Designing a minibinder against a DUF6221 family protein

Our target is a DUF6221 family protein from Streptomyces hydrogenans, with this sequence: MTGSEPAVSGIQEIFDFVSAQLDEDAKLATAVPPGPWAAGTGHADIPASQNTEAALHNARHTPSRVLAEVAFKRSVLEVYRPKPHRLHPDAEIPRMLRLLAAPYAEQPGYQEDWKP

We start from this 94-residue minibinder: SIEELKDLVKELQRVAQRLDNLYQAMMQDPEVQNDPKAVEEFMELIKEFGEVADEVQDALDELGDDDDEEVKQLRKLKKVLTKLFLDILERYMQ

The predicted pose of the binder on its target:
């Protein structure tokens, strides 16, 4: 047992960060309207003017695919929820949490010592 | 109790085996990998593994640092199954 020991709070910090990132991904995917807005503002022209690999990438990464990926990652995240009063914590928890956090390395709040 | 621990570890092993079998089928056949029923079952098995693994760990914690050889073997088996689970998830996420 330790007081405000860094290992436990560090693991909880990674867990909380990943949970928040998944919530944000789901929020944005749920909020995406079908189809583009009417022209006149220029916003629809920027994506439609590109017949490129970016357009193909966007078509493959639909909101429904994002929500499915979030659901999977939430299931994994729940398996690795830190339990600070556990006598023999699983050594794999920090490793999996770091792997789940890695895609969000460019987001505010990511800490460089979380790199896998 | 050791008997409760044995039953839980057997259940964990059965869930891990089903998960590994489904994972191998998905890696060998893209139609299985993209089948919504297979994906749903995979996610259900992940949840089930986590729930049973927690019960196993709670039972191990109740027994404490018991030097019983059978308890030591069950603790090692739980670690092996947990590593297999992690390896499957890591590969699936790639």
């Amino acid at each position: 047992m330790t007081g405000s020991e860094p290992a436990v709070s560090g693991i909880q910090e990674i867990f909380d960060f990943v949970s928040a990132q998944l919530d944000e991904d789901a929020k944005l995917a749920t909020a995406v309207p079908p189809g583009p807005w009417a022209a006149g503002t220029g916003h629809a022209d920027i994506p439609a003017s590109q017949n490129t690999e970016a357009a193909l990438h966007n078509a493959r990464h639909t909101p429904s695919r994002v929500l499915a990926e979030v659901a999977f990652k939430r299931s994994v995240l729940e398996v690795y929820r830190p339990k600070p009063h556990r006598l023999h914590p699983d050594a794999e928890i920090p490793r999996m949490l770091r792997l789940l956090a890695a895609p969000y390395a460019e987001q505010p709040g990511y800490q460089e010592d979380w790199k896998p | 109790s050791i008997e409760e621990l044995k039953d839980l570890v057997k259940e964990l092993q059965r869930v891990a085996q089903r998960l590994d079998n489904l994972y191998q089928a998905m890696m060998q056949d893209p139609e299985v990998q993209n089948d919504p029923k297979a994906v749903e079952e995979f996610m259900e098995l992940i949840k089930e593994f986590g729930e049973v693994a927690d019960e196993v760990q709670d039972a191990l914690d109740e027994l404490g640092d018991d030097d019983d050889e059978e308890v030591k073997q069950l603790r090692k088996l739980k670690k092996v199954l947990t590593k297999l689970f992690l390896d499957i998830l890591e590969r699936y996420m790639q």

Nothing here is measured in the lab: the structures and the effects on binding are all computational predictions.

Our first variant is D65N. The binder's Asp65 sits in a loop, where it only grazes the target's His88. Predicted binding is essentially unchanged, so the starting design remains our baseline, the best design so far and the one we mutate next. Asn65 keeps the same glancing contact, and the binder's Asp61 now rests against the target's Leu87. Asparagine is much like aspartate without the charge, which suggests that the charge matters little here.

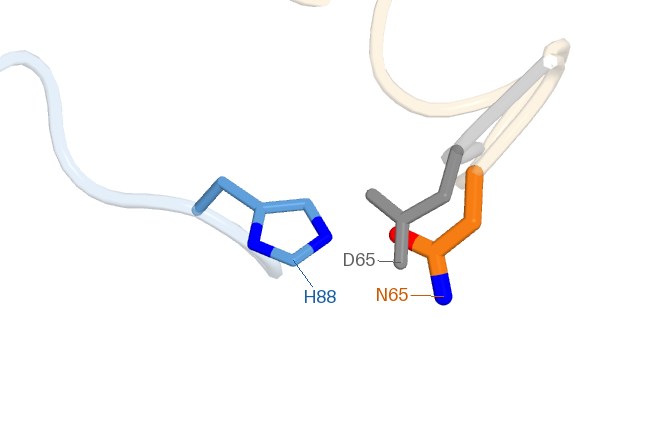
D65N near the target's His88, with the old binder laid onto the new pose, the old side chain in gray, the new one in orange and the target residue in blue. Each close-up shows one of several predicted models, with close polar atoms joined by dashes; some don't hold up in repeat predictions, and the text doesn't count them.

Now consider D61W, in the binder's third helix, where Asp61 forms a salt bridge with the target's Arg86. This variant ranks level with the baseline, and we leave it aside. The tryptophan lies against the target's His88 and hydrogen bonds to it, while the binder's Ile46 gains contact with the target's Val76. These new interactions may make up for the lost salt bridge.

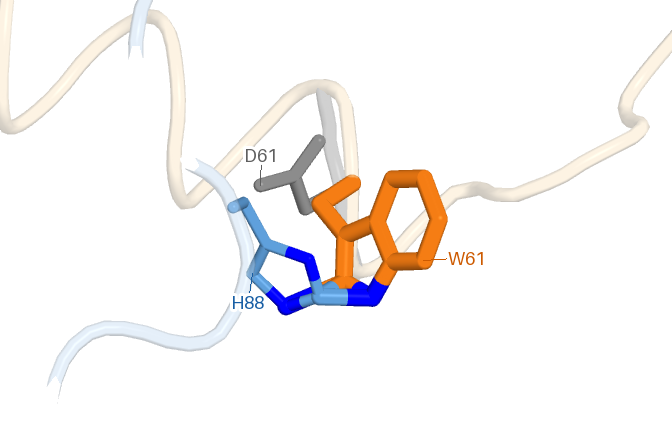
D61W beside the target's His88, with the old binder superimposed on the new pose.

On the same helix, G50F puts a large aromatic ring where Gly50, which has no side chain, just brushes the target's Val79. The variant comes out behind in the prediction. No reliable bound structure emerges, so we have no new contacts to read. A plausible explanation is that the helix passes too close to the target here to leave room for a ring.

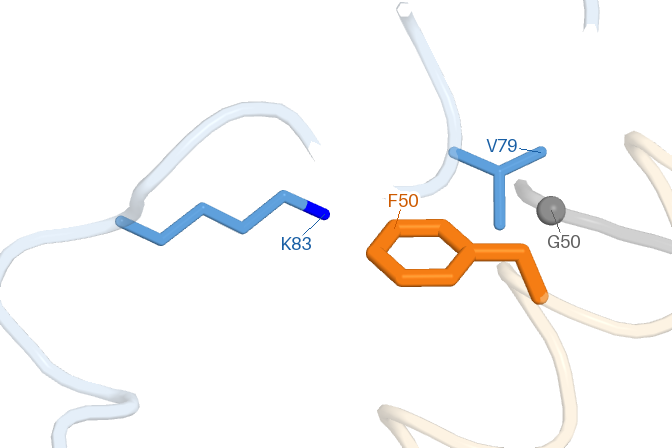
G50F, shown with the target's Val79 and Lys83.

With L89Q we move to the binder's fourth helix, where Leu89 nestles among the target's Phe72, Val76 and Met96. Predicted affinity decreases, and the binder's placement becomes uncertain. All of those neighbors are hydrophobic, so the glutamine amide would probably have to shed its water without finding hydrogen bonds to replace it.

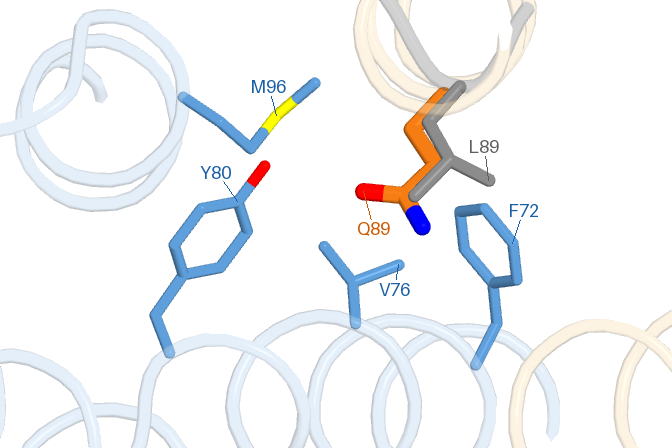
L89Q among the target's Phe72, Val76, Tyr80 and Met96.

Back on the third helix, D58T replaces another aspartate that makes a salt bridge with the target's Arg86. The mutation is predicted to be harmless, though it offers no gain and is not kept. Thr58 hydrogen bonds to the same arginine, and the binder's Asp54 adds close contact with the target's Lys83. A neutral polar group seems able to stand in for this charge.

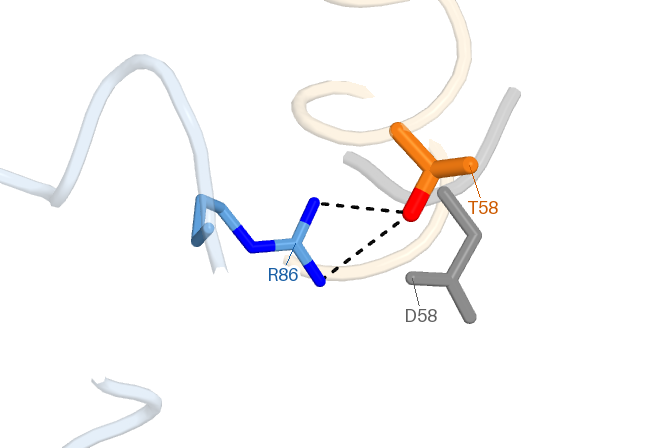
D58T next to the target's Arg86.

The variant T82I changes a fourth-helix threonine that lightly touches the target's Asp90. The ranking hardly moves, and the baseline stays. Ile82 only skims the target's Asp90 and Glu92, acidic residues that presumably offer little to a more hydrophobic side chain.

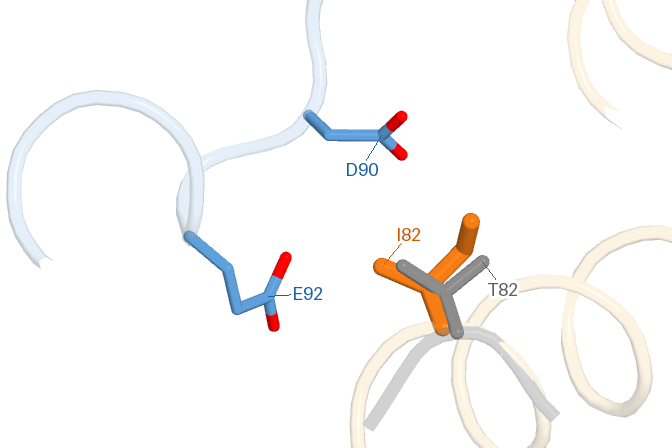
T82I with the target's Asp90 and Glu92.

Also on the fourth helix, R75Q removes the positive charge of the binder's Arg75, which has only marginal contact with the target's His88. The prediction is about even, so we keep the arginine. Gln75 has no lasting contact with the target, and the position appears too peripheral for this swap to count.

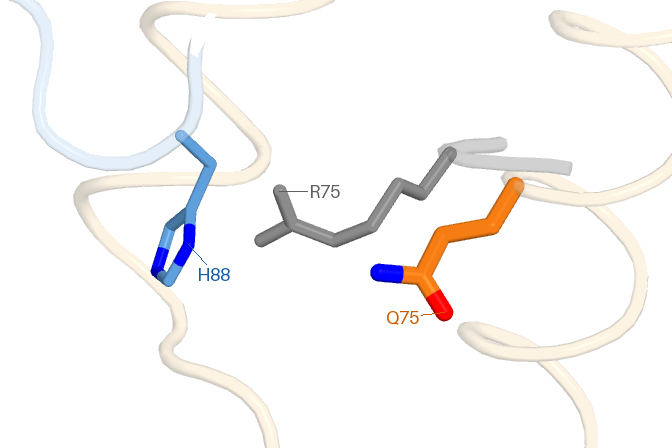
R75Q and the target's His88.

Next is F85E. The binder's Phe85, on the fourth helix, presses its ring against the target's Val79 and Tyr80. Predicted binding is weaker, and there is no dependable model of the complex. Glutamate likely costs us twice, by removing a broad nonpolar surface and by bringing a charge to a hydrophobic patch.

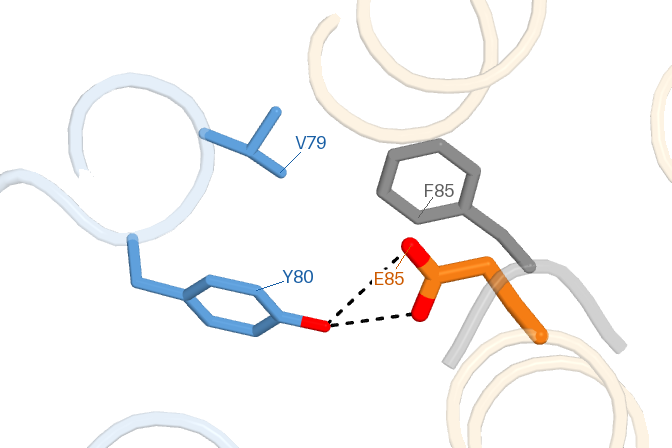
F85E facing the target's Val79 and Tyr80.

In the binder's loop, D65E keeps the charge of Asp65 but lengthens the side chain that grazes the target's His88. We see no real change in predicted affinity, and the baseline stands. Glu65 finds no steady partner. Together with the asparagine variant, this suggests that the position contributes little to the interface.

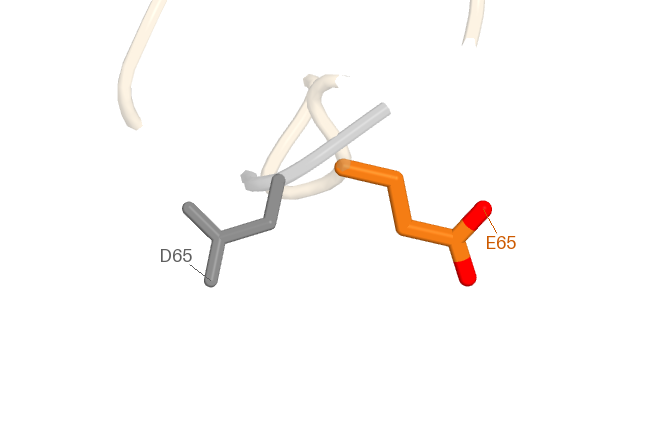
D65E with the old binder laid onto the new pose and no target residue near enough to draw.

With F85W, the binder's ring against the target's Val79 and Tyr80 stays aromatic but grows larger. The variant ranks lower than the baseline, and its bound arrangement cannot be modelled with confidence. Being aromatic is apparently not enough, and the double ring of tryptophan may be too bulky for the space.

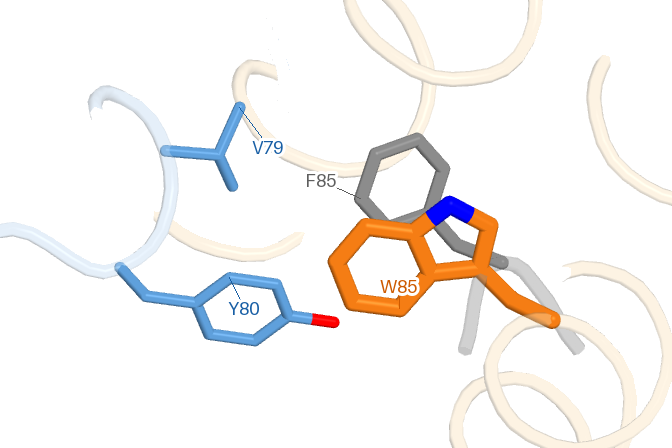
F85W alongside the target's Val79 and Tyr80.

F85Y adds just a hydroxyl to that same Phe85 ring, where it meets the target's Val79 and Tyr80. This mutation is predicted to be harmful, and again we get no trustworthy pose. The hydroxyl might crowd its neighbors, or be buried without a hydrogen bond partner. Either would imply a site sensitive to small changes at the tip of the ring.

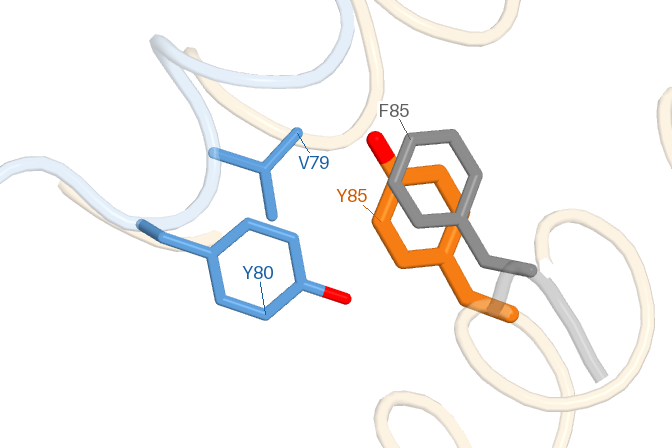
F85Y with the target's Val79 and Tyr80.

Let's turn to K47L, on the third helix, where the binder's Lys47 makes no consistent contact with the target. This variant comes out ahead in the prediction and becomes our new baseline. Leu47 settles against the target's Ser75 and Glu78, and the binder's Asp61 picks up contact with the target's Leu87. Even polar residues such as serine and glutamate have carbon atoms to lean on, and a compact leucine probably covers them better than a long, mobile lysine.

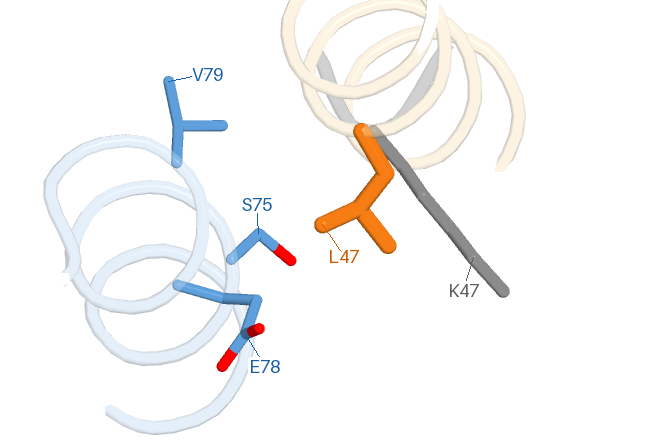
K47L near the target's Ser75, Glu78 and Val79.

On top of K47L, we try E90I. The binder's Glu90, on the fourth helix, forms a salt bridge with the target's Arg95 and rests against its Leu99. Predicted affinity increases, so the baseline now carries both mutations. Ile90 gives up the salt bridge and keeps the contact with Leu99. Salt bridges exposed to water are often worth little, and a branched hydrocarbon may simply be the better partner for that leucine.

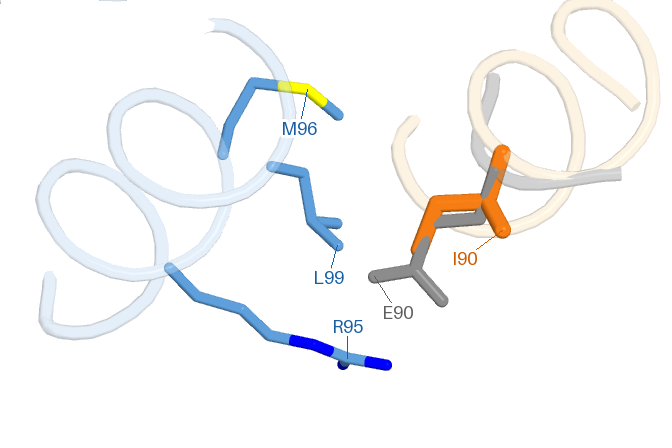
E90I beside the target's Arg95, Met96 and Leu99.

From this baseline, F85Q puts a neutral, polar side chain in place of the binder's ring on the target's Val79 and Tyr80. The variant falls behind in the prediction. Gln85 scarcely reaches either residue. Elsewhere, the binder's Lys78 gains a salt bridge with the target's Asp90, and the binder's Thr82 meets the target's Glu92, but the binder's Ile46 and Leu47 lose the target's Ser75 and Glu78, respectively. Taken together, the replacements at position 85 suggest that both the size and the nonpolar character of phenylalanine matter.

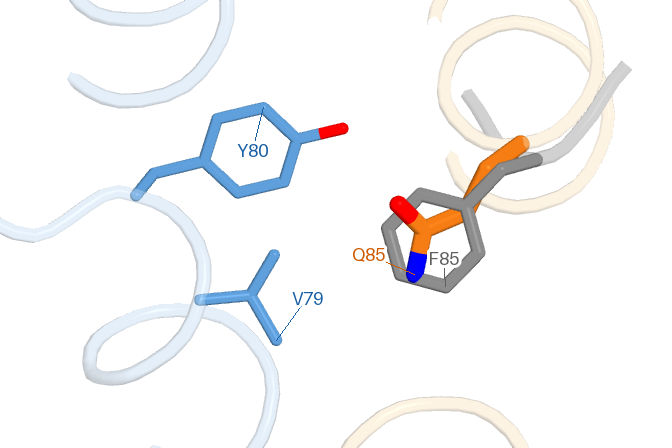
F85Q next to the target's Val79 and Tyr80.

I90G removes the binder's isoleucine side chain, which lies against the target's Leu99. Predicted binding is far weaker, and the complex has no convincing pose. Glutamate and isoleucine both reach that leucine, whereas glycine has nothing to reach with. Glycine also tends to destabilize helices, so we may be losing both a contact and some of the structure behind it.

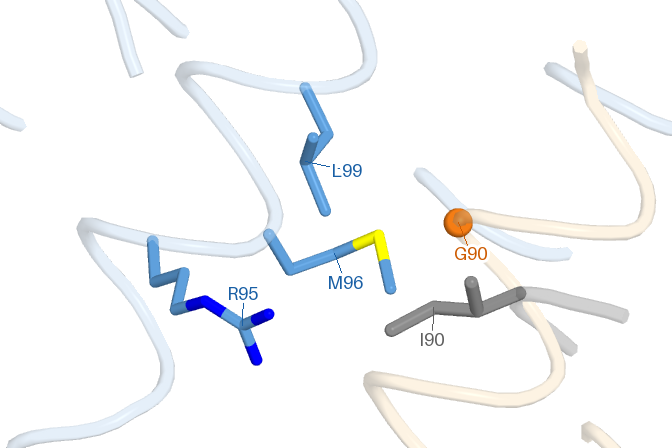
I90G, shown with the target's Arg95, Met96 and Leu99.

What about L47Y? Here an aromatic side chain replaces the binder's leucine against the target's Ser75 and Glu78. It ranks lower, and we keep Leu47. Like the original lysine, Tyr47 holds no steady contact with the target. The benefit of leucine therefore seems to depend on its fit, which a longer, rigid ring does not reproduce.

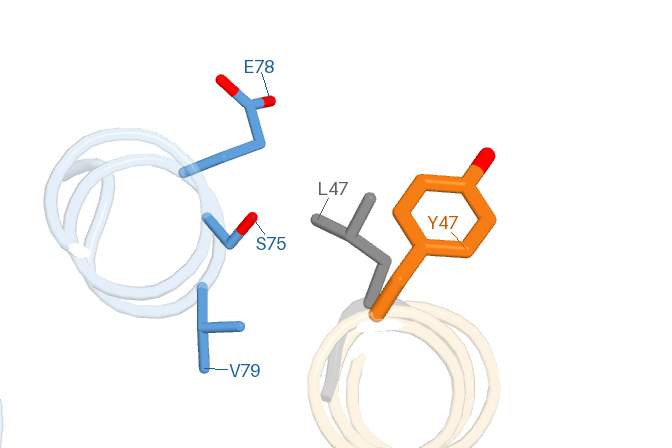
L47Y with the target's Ser75, Glu78 and Val79.

The variant D61N neutralizes the binder's Asp61, which forms a salt bridge with the target's Arg86. Predicted affinity decreases. Asn61 is left with only a faint touch on the arginine. Recall that tryptophan also loses this bridge, on the starting baseline, at no apparent cost. The difference may be that tryptophan compensates at the target's His88, while asparagine gains nothing in exchange.

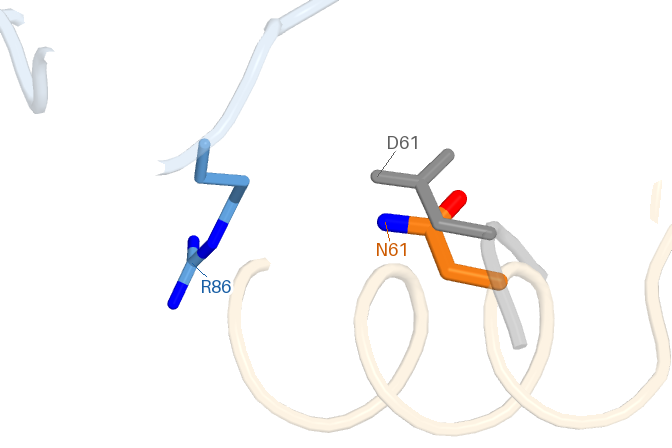
D61N beside the target's Arg86.

Now take M43N, on the third helix, where the binder's Met43 lies against the target's Ala71 and Phe72. Predicted binding is much stronger, and the mutation joins the baseline. Asn43 keeps the contact with Phe72 but not Ala71. Further along, the binder's Ile46 gains the target's Val76, and the binder's Asp61 hydrogen bonds to the target's His88. Perhaps the shorter side chain lets the helix seat itself better, although these contacts do not fully explain so large a gain.

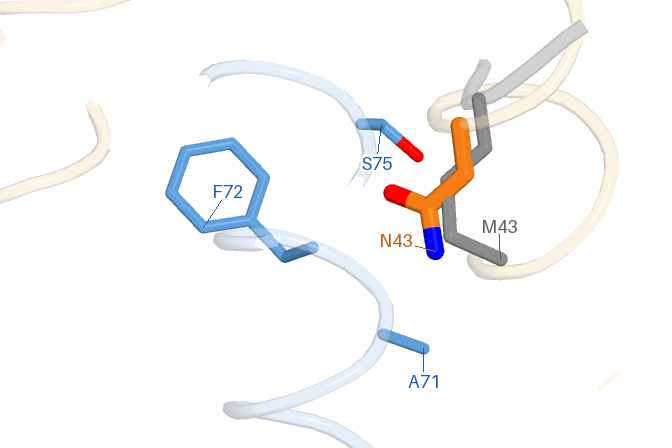
M43N near the target's Ala71, Phe72 and Ser75.

Our best design overall combines M43N, K47L and E90I. It ranks far higher than the starting design, and its interface is predicted with confidence. Here is its sequence: SIEELKDLVKELQRVAQRLDNLYQAMMQDPEVQNDPKAVEEFNELILEFGEVADEVQDALDELGDDDDEEVKQLRKLKKVLTKLFLDILIRYMQ

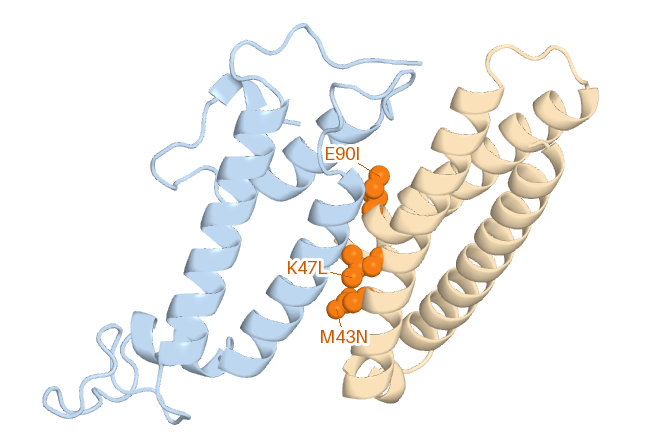
The whole final complex, with the target in pale blue, the binder in pale orange and the side chains that differ from the start as orange spheres.

So what does this target want from a binder? The predictions favor a largely hydrophobic face built from the third and fourth helices. The binder's Phe42, Ile46, Tyr92 and Met93 gather around the target's Phe72, although none of them is varied here. Binder position 85 favors phenylalanine against the target's Val79 and Tyr80, and position 89 favors leucine over glutamine near the target's Val76 and Met96. Around these, the predictions prefer leucine at 47 against the target's Ser75 and Glu78, isoleucine at 90 against its Leu99, and the smaller, polar asparagine over methionine at 43.

Beside that face, the binder's Asp54, Gln57, Asp58 and Asp61 meet the target loop bearing Lys83, Arg86 and His88. Acidic side chains suit this region, and the tolerated replacements at 58 and 61 bring hydrogen bonds of their own. Binder positions 65, 75 and 82 seem indifferent to the changes we try. The predictions advise against a bulky ring at 47 or 50, added size or polarity at 85, a polar side chain at 89, glycine at 90, and giving up the charge at 61 without a new contact in return.